A minibinder against a DUF2141 domain-containing protein

Target sequence: MKTIKVKVRISGGLAPVPIKVEIKNVDTREEIEYESPTSFNQDFNIESGRYTLQLFGMNPINGKTEIEVSGSFTRGPFHNAKRVTAKPFITELFYFEI

Starting binder, 84 residues: GNTYTFEIDEDEDEFLESEDEETGVPIYALANGEIDLFFRLGKTLYILTSDEFDEDNPTVTIILPNGVTVTATKDGDEVTVVVN

Predicted starting complex, target first:
Amino acid sequence: MKTIKVKVRISGGLAPVPIKVEIKNVDTREEIEYESPTSFNQDFNIESGRYTLQLFGMNPINGKTEIEVSGSFTRGPFHNAKRVTAKPFITELFYFEI
Amino acid sequence: GNTYTFEIDEDEDEFLESEDEETGVPIYALANGEIDLFFRLGKTLYILTSDEFDEDNPTVTIILPNGVTVTATKDGDEVTVVVN
Repeated sequence: MKTIKVKVRISGGLAPVPIKVEIKNVDTREEIEYESPTSFNQDFNIESGRYTLQLFGMNPINGKTEIEVSGSFTRGPFHNAKRVTAKPFITELFYFEI
Repeated sequence: GNTYTFEIDEDEDEFLESEDEETGVPIYALANGEIDLFFRLGKTLYILTSDEFDEDNPTVTIILPNGVTVTATKDGDEVTVVVN
């Protein structure tokens, strides 16, 4: 088992909907889902493998969200481990191997 | 339909992003000695791994929920994706 960390910081108000994280093993297609109504710093214990991580949500009006994915990756996360978005809808995709 | 070509490059790690002009479907290609393809429709990610192709079955087709078809063909060091 390997540990990855997903940090999400929402600023500028309350998120209108919970932030959803989906971690999918590319080869087995098995998924881990996580939701949080607020900023979070969450660890996930996963087997070595190839993964996509999707993050969905909505920013507060005039708000922004900072996202960081960290871990002992052998490859990625592509294209960056850290992202910031002020768009109304949050849709982010990461690819990594661990 | 539109056609997109992705090259297999053993020397570089690439996660390429494109978007089909007619359908708006995002296409992601992971290139690192092989090509894996990802297609996103809404919150759903559709995955085509390189091991789904072989010499006898070089072409794979996926029908997305919105009716868009994606046909991927592996030919040597290239994967060609046709979106209809």

The site is a face of target strands bordered by loops. The strands present nonpolar and aromatic side chains such as F56, L93 and Y95, polar ones such as T52, Q54 and T91, and charged ones such as K20, E22, K24, R29 and R50. The loops add V26, R75, F78 and H79. All structures here are computed, and every verdict on binding comes from a prediction about the interface, not a measurement.

Each trial applies one or more swaps to the working design, meaning the best binder so far, and is compared with it. At the outset this is the starting binder, which the model cannot place on the target with confidence.

Trial 1 swaps a binder loop residue, E52I. By the model's reckoning, the variant is a weaker binder than the working design. An acid gives way to a branched hydrocarbon, but neither version has a reliable pose, so contacts cannot explain the drop. E52 stays.

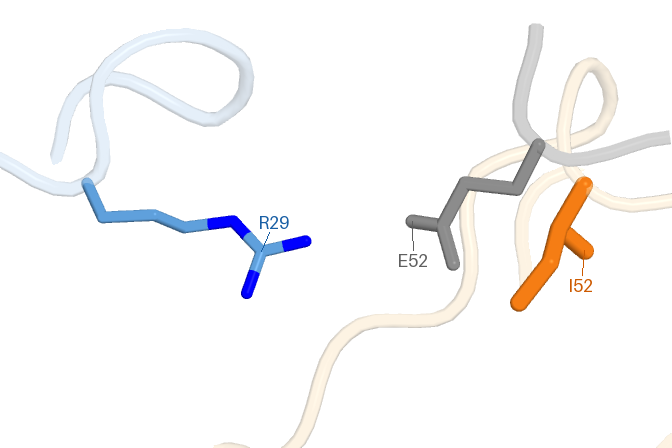
Binder swap E52I near target R29, with the old side chain in gray, the new one in orange and target residues in blue. Dashes in these pictures mark polar contacts in a single prediction; the description keeps to bonds found in a majority of the models.

Trial 2 puts Y28D in the binder's third strand; predicted affinity decreases. The swap replaces a broad aromatic ring with a short acid that generally suits strands poorly. The placement remains uncertain, so no particular contact can be blamed, and Y28 is kept.

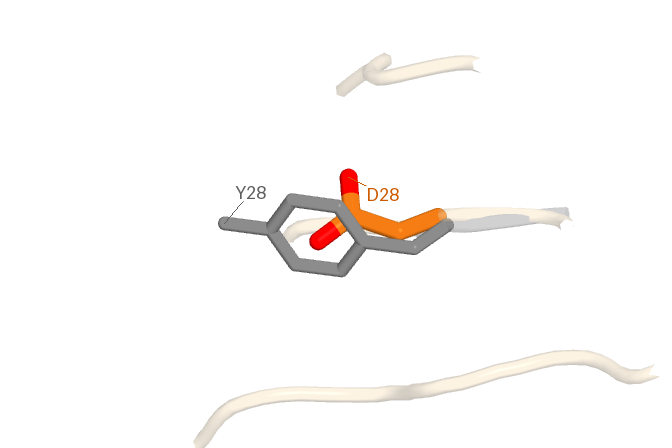
Binder swap Y28D, with the old binder laid onto the new pose and no target residue close enough to draw.

Trial 3 tests K43L in a binder loop, and predicted affinity holds at about the level of the working design. Removing the charge does not settle the binder on the target, and the swap is not adopted.

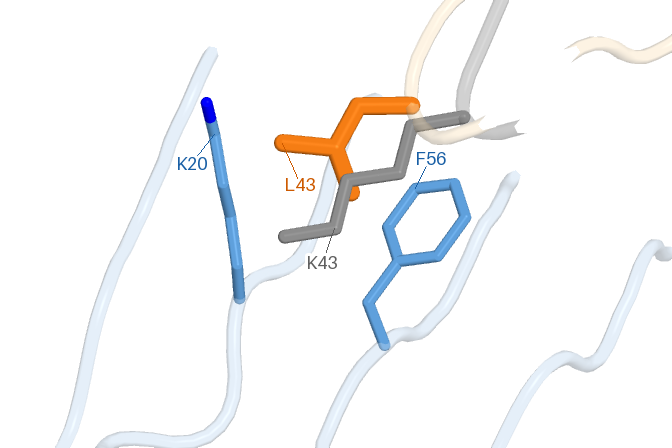
Binder swap K43L with target K20 and F56.

Trial 4 combines D13N and T49K in loops with Y28L in the third strand. The variant behaves in the model as a poorer binder. There is still no dependable pose to interpret, and the loss cannot be divided among the swaps. All are dropped.

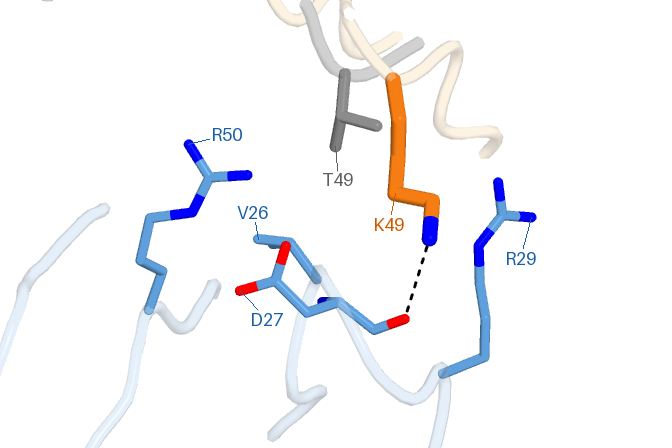
Binder swap T49K with target V26, D27, R29 and R50.

Trial 5 makes L30D in the third strand. The model rates this variant a stronger binder than the working design, and a credible pose appears. Binder D30 forms a salt bridge with target R75 and lies against target Y95, hydrogen bonding to it. These polar partners plausibly help locate the binder, although the new acid also sits near the like charge of target E97. L30D enters the working design.

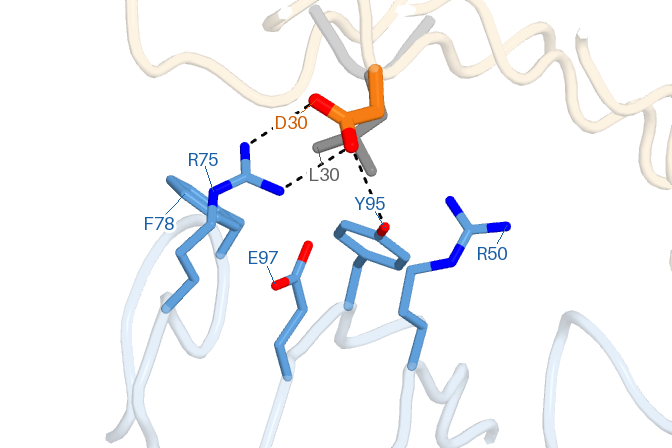
Binder swap L30D with target R50, R75, F78, Y95 and E97.

Trial 6 places F38L and R40K in the fourth strand; computed affinity falls sharply, and the pose becomes unreliable again. Binder F38 had rested against target V26, T52 and Y95, whereas R40 only grazed target Q54 and T91. Losing the ring is the likelier cause, since leucine offers less surface and no flat face, but this pair does not isolate it. Neither swap is kept.

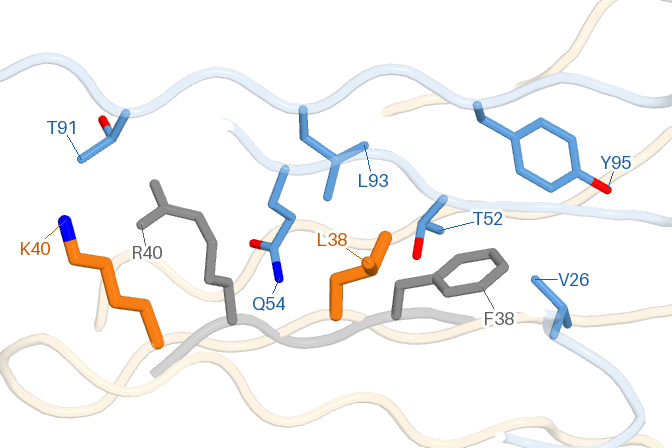
Binder swaps F38L and R40K, with the variant laid onto the earlier pose beside target V26, T52, Q54, T91, L93 and Y95.

Trial 7 tries K43F in a binder loop, and predicted affinity improves over the working design. The lysine lay against target F56 alone. The phenylalanine keeps that neighbor, spreads across target K20, E22 and Q54, and makes a backbone hydrogen bond to Q54. A ring seems well suited to covering both F56 and the carbon stems of those polar side chains. Leucine brought no gain here, though it was tried before there was a settled pose. K43F is carried forward.

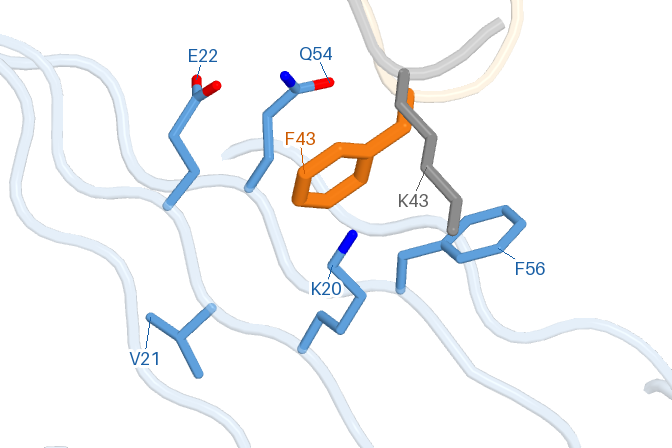
Binder swap K43F with target K20, V21, E22, Q54 and F56.

Trial 8 introduces I47T in the fifth strand, and the variant is modelled as a weaker binder. Binder I47 nestles against target K24, V26 and R29, with a backbone hydrogen bond to R29. Threonine holds no lasting contact, which suggests that it is too small and polar for this patch. Binder D30 is no longer close to target E97, but any relief from that is not enough. I47 stays.

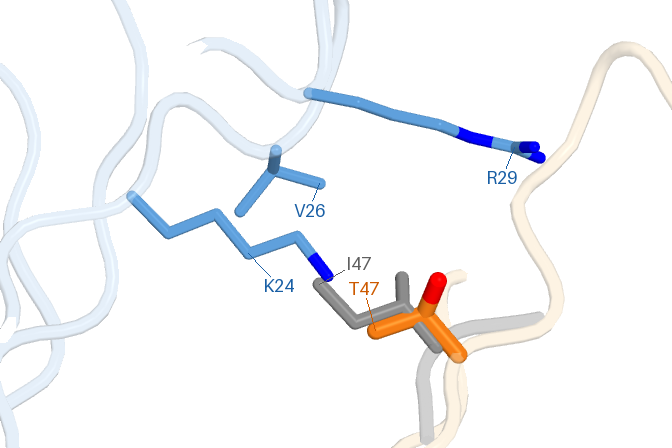
Binder swap I47T with target K24, V26 and R29.

Trial 9 brings together P26N and D30L in the third strand and R40K in the fourth. By the model's reckoning, this is a stronger binder than the working design. Binder P26 had no steady partner, and N26 merely brushes target T91. Restoring L30 gives up the salt bridges that D30 had by now made with target R50 and R75, along with its hydrogen bond to Y95. In exchange, it removes the like-charge pairing with E97 and sets a nonpolar side chain against target F78 and Y95.

Where binder R40 made only glancing contacts, K40 lies along target Q54, T91 and E92 and hydrogen bonds to Q54 and the backbone of L55. Binder F38 also gains target L93, and F43 gains target V21. No swap can take sole credit, but the acid at position 30 is evidently dispensable in this setting, and the tolerance of K40 adds to the suspicion of F38L in trial 6. All three swaps are kept.

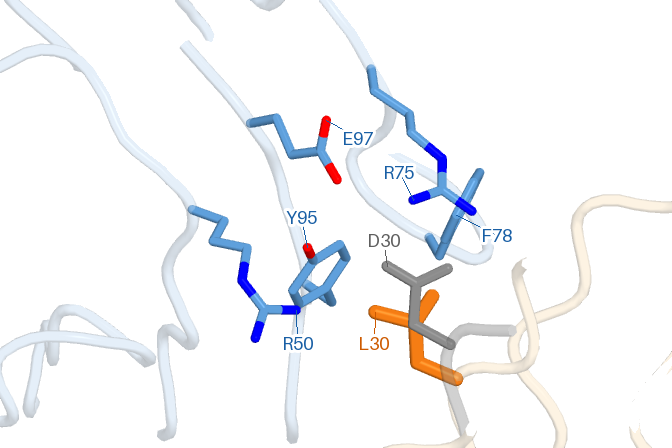
Binder swap D30L with target R50, R75, F78, Y95 and E97.

Trial 10 puts L45N in the fifth strand; predicted affinity increases. The leucine touched target T52 and L93. The asparagine hydrogen bonds to T52, rests against Q54 and makes a backbone hydrogen bond to target K24. Binder K40 picks up target L93, while L30 loses F78 and F38 loses L93. The net gain suggests that a small amide suits the polar T52 and Q54 better than a hydrocarbon does. L45N joins the working design.

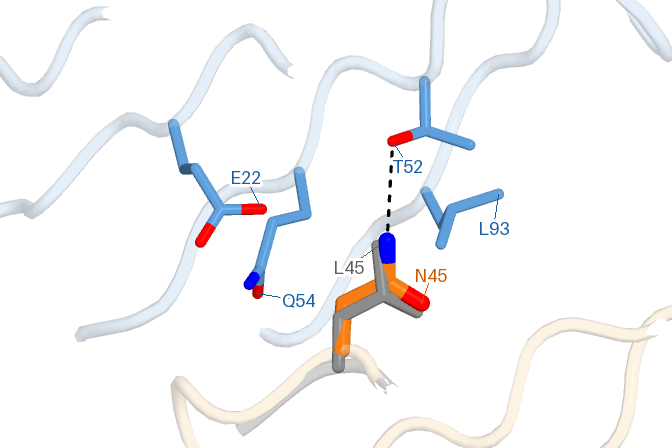
Binder swap L45N with target E22, T52, Q54 and L93.

Trial 11 tests N32S in a binder loop, and predicted affinity is essentially unchanged. The asparagine has no persistent target contact and the serine only skims target R75, as expected of a position at the margin. N32 remains.

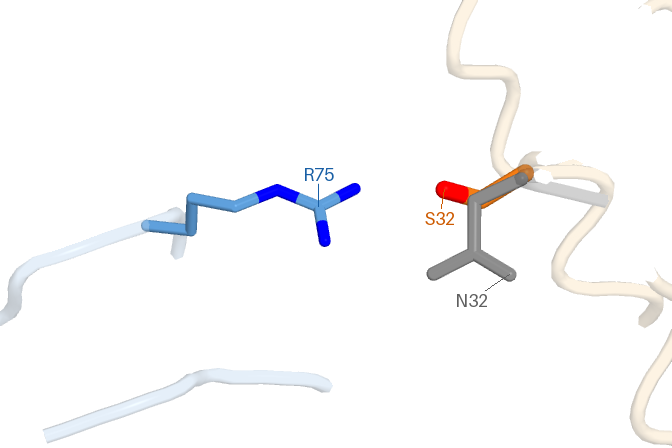
Binder swap N32S with target R75.

Trial 12 shortens an acid in the second strand, E17D. The variant behaves in the model much like the working design. Both side chains make only faint contact with target H79, so there seems little to gain or lose. E17 remains.

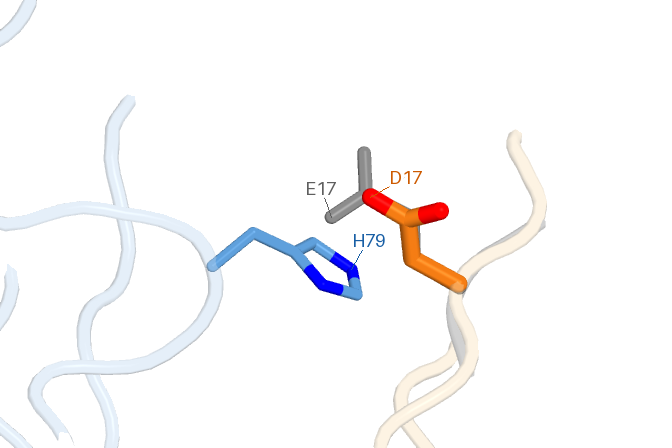
Binder swap E17D with target H79.

Trial 13 lengthens an acid in a loop, D13E. The model finds this variant about as good a binder as the working design. Either residue leans on target R75 and forms a salt bridge with it, probably because the flexible arginine can meet both lengths. D13 remains.

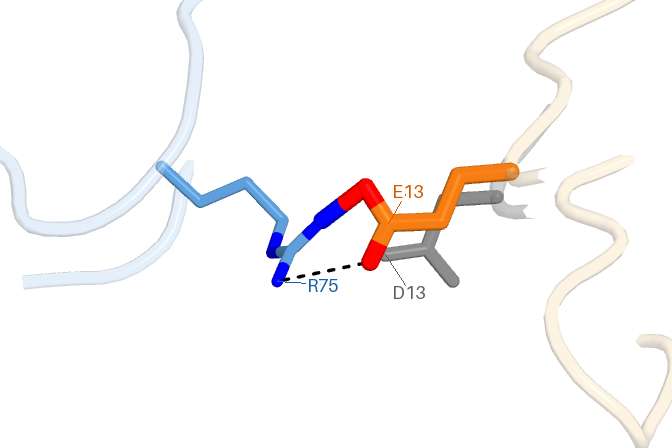
Binder swap D13E with target R75.

Trial 14 pairs F38V in the fourth strand with I47Y in the fifth; computed affinity drops steeply, and the binder no longer has a trustworthy placement. Both original residues touched target V26, with F38 extending to T52 and Y95, and I47 to K24 and R29. Valine may leave a gap and tyrosine may crowd its neighbors, but the effects cannot be separated. Both swaps are discarded.

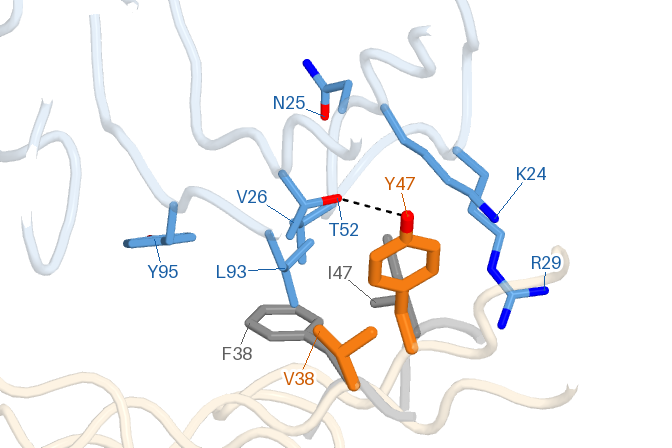
Binder swaps I47Y and F38V with target K24, N25, V26, R29, T52, L93 and Y95.

Trial 15 combines F38D and N45E in those same strands. Predicted affinity is greatly diminished, again without a reliable pose. Gone are the ring against target V26, T52 and Y95 and the amide bonded to target T52. Burying acids on this largely uncharged stretch would be costly, and either swap could be responsible. The working design stands.

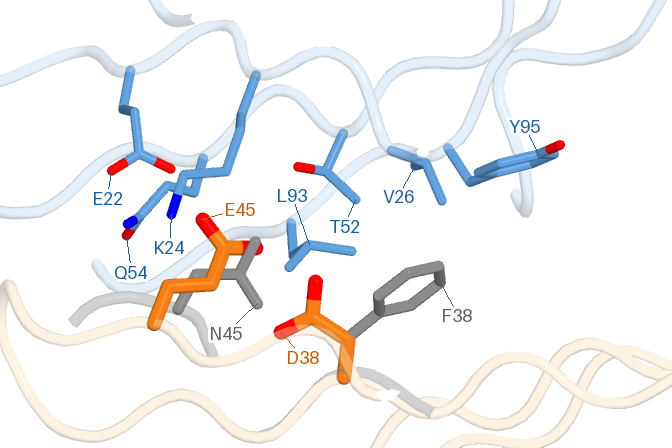
Binder swaps N45E and F38D, with the variant laid onto the earlier pose beside target E22, K24, V26, T52, Q54, L93 and Y95.

Trial 16 changes two loop residues, F43H and T49L. The variant is modelled as a far poorer binder. Binder H43 retains target F56 but loses K20, V21, E22 and Q54, including the backbone hydrogen bond. Binder T49 had hydrogen bonded to target R29, while L49 only brushes R29, V26, D27 and R50. Binder K40 gains a hydrogen bond to target T91 but loses its close fit against Q54 and E92 and its bond to the L55 backbone. The smaller, more polar ring may loosen this whole end, though T49L could share the blame. Neither is adopted.

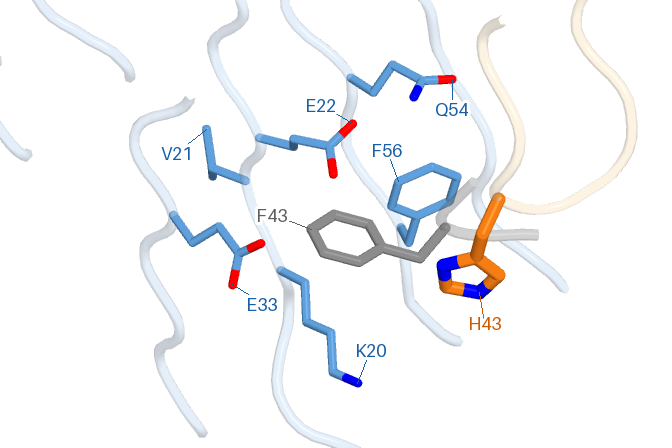
Binder swap F43H with target K20, V21, E22, E33, Q54 and F56.

Trial 17 makes E10I and F15M, both in loop positions. By the model's reckoning, the variant binds more strongly than the working design. Position 10 has no steady target contact either way, and M15 keeps the contacts of F15: target F78, H79, L93 and Y95, with a backbone hydrogen bond to H79. The differences lie nearby. Binder E12 gains a backbone hydrogen bond to target R75, E17 hydrogen bonds to H79, and L30 regains F78, while D13 loses its contact and salt bridge with R75. Flexible methionine may let the loop settle differently, but an indirect effect of E10I is also possible. Both are carried forward.

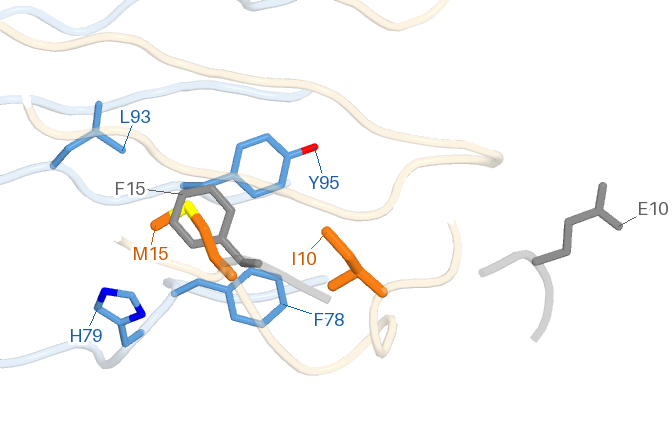
Binder swaps F15M and E10I with target F78, H79, L93 and Y95.

Trial 18 restores two starting residues with K40R and N45L; predicted affinity decreases greatly. Binder R40 still lies against target Q54, T91 and L93, but lacks the lysine's contact with E92 and its hydrogen bonds to Q54 and the L55 backbone. Binder L45 keeps the backbone bond to target K24 and touches T52, Q54 and L93, yet its side chain cannot hydrogen bond to T52. Binder M15 and F38 no longer reach L93, and E12 loses its bond to target R75, while D13 regains that salt bridge and meets F78. The missing central hydrogen bonds are a plausible cause, consistent with trial 10. Both swaps are rejected.

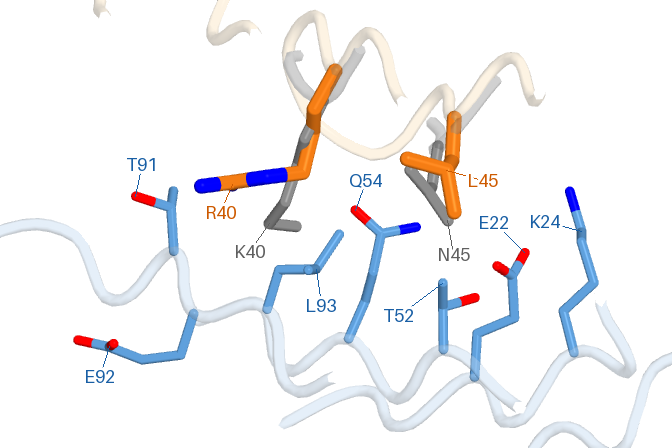
Binder swaps K40R and N45L with target E22, K24, T52, Q54, T91, E92 and L93.

Trial 19 combines F38Y, K40S and N45L, and predicted affinity falls far below that of the working design. Binder Y38 keeps target T52 and Y95 but loses V26 and L93. Short S40 scarcely reaches target Q54, and L45 touches T52, Q54 and L93 without the asparagine's hydrogen bonds. Binder F43 and E12 lose their backbone bonds and M15 loses target Y95, while D13 returns to R75 and F78. The damage is too widespread to assign to one swap, and none is kept.

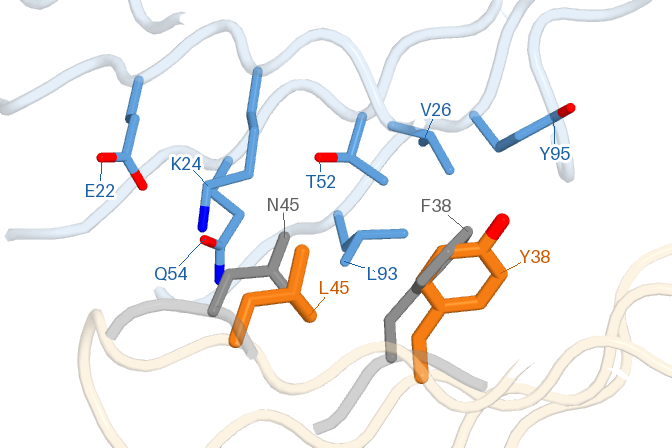
Binder swaps N45L and F38Y with target E22, K24, V26, T52, Q54, L93 and Y95.

The best design overall comes from trial 17. It differs from the start by E10I, F15M, P26N, R40K, K43F and L45N, with position 30 back at leucine. It is predicted to bind far better than the starting binder, with a confidently modelled interface.

Final sequence: GNTYTFEIDIDEDEMLESEDEETGVNIYALANGEIDLFFKLGFTNYILTSDEFDEDNPTVTIILPNGVTVTATKDGDEVTVVVN

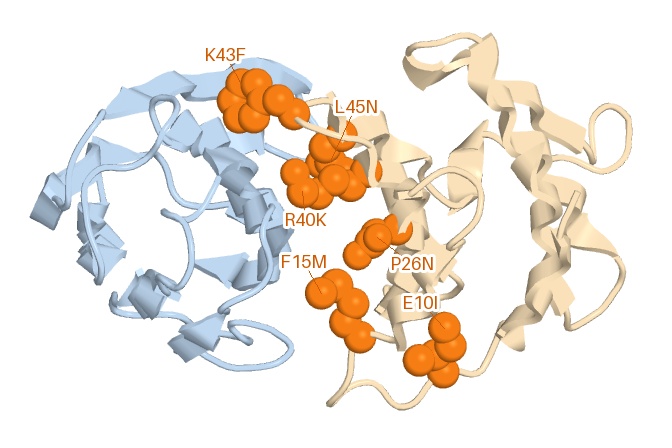
The final complex, with the target in pale blue, the binder in pale orange and side chains that differ from the start as orange spheres.

The predictions favor a binder that covers this target's nonpolar patches and hydrogen bonds to the polar residues between them. Binder F38 spans target V26, T52, L93 and Y95; every variant replacing it fares much worse in the model, though each carries other swaps too. Single swaps support phenylalanine at binder position 43, over target F56 and its neighbors, and isoleucine at 47, against target K24, V26 and R29. Binder M15 and L30 cover target F78 and Y95, with Y28 against L93.

In the polar center, the predictions favor asparagine at binder position 45 for target T52 and, on evidence from combined swaps, lysine at 40 for target Q54 and the L55 backbone. Around the rim, binder D36 and E52 form salt bridges with target R50 and R29, although binder salt bridges to R75 prove expendable. Conservative swaps at binder positions 13, 17 and 32 make little predicted difference. The changes to avoid, by these predictions, are smaller or more polar side chains at 38, 43 and 47, acids in the center, and replacements at 40 or 45 that give up their hydrogen bonds.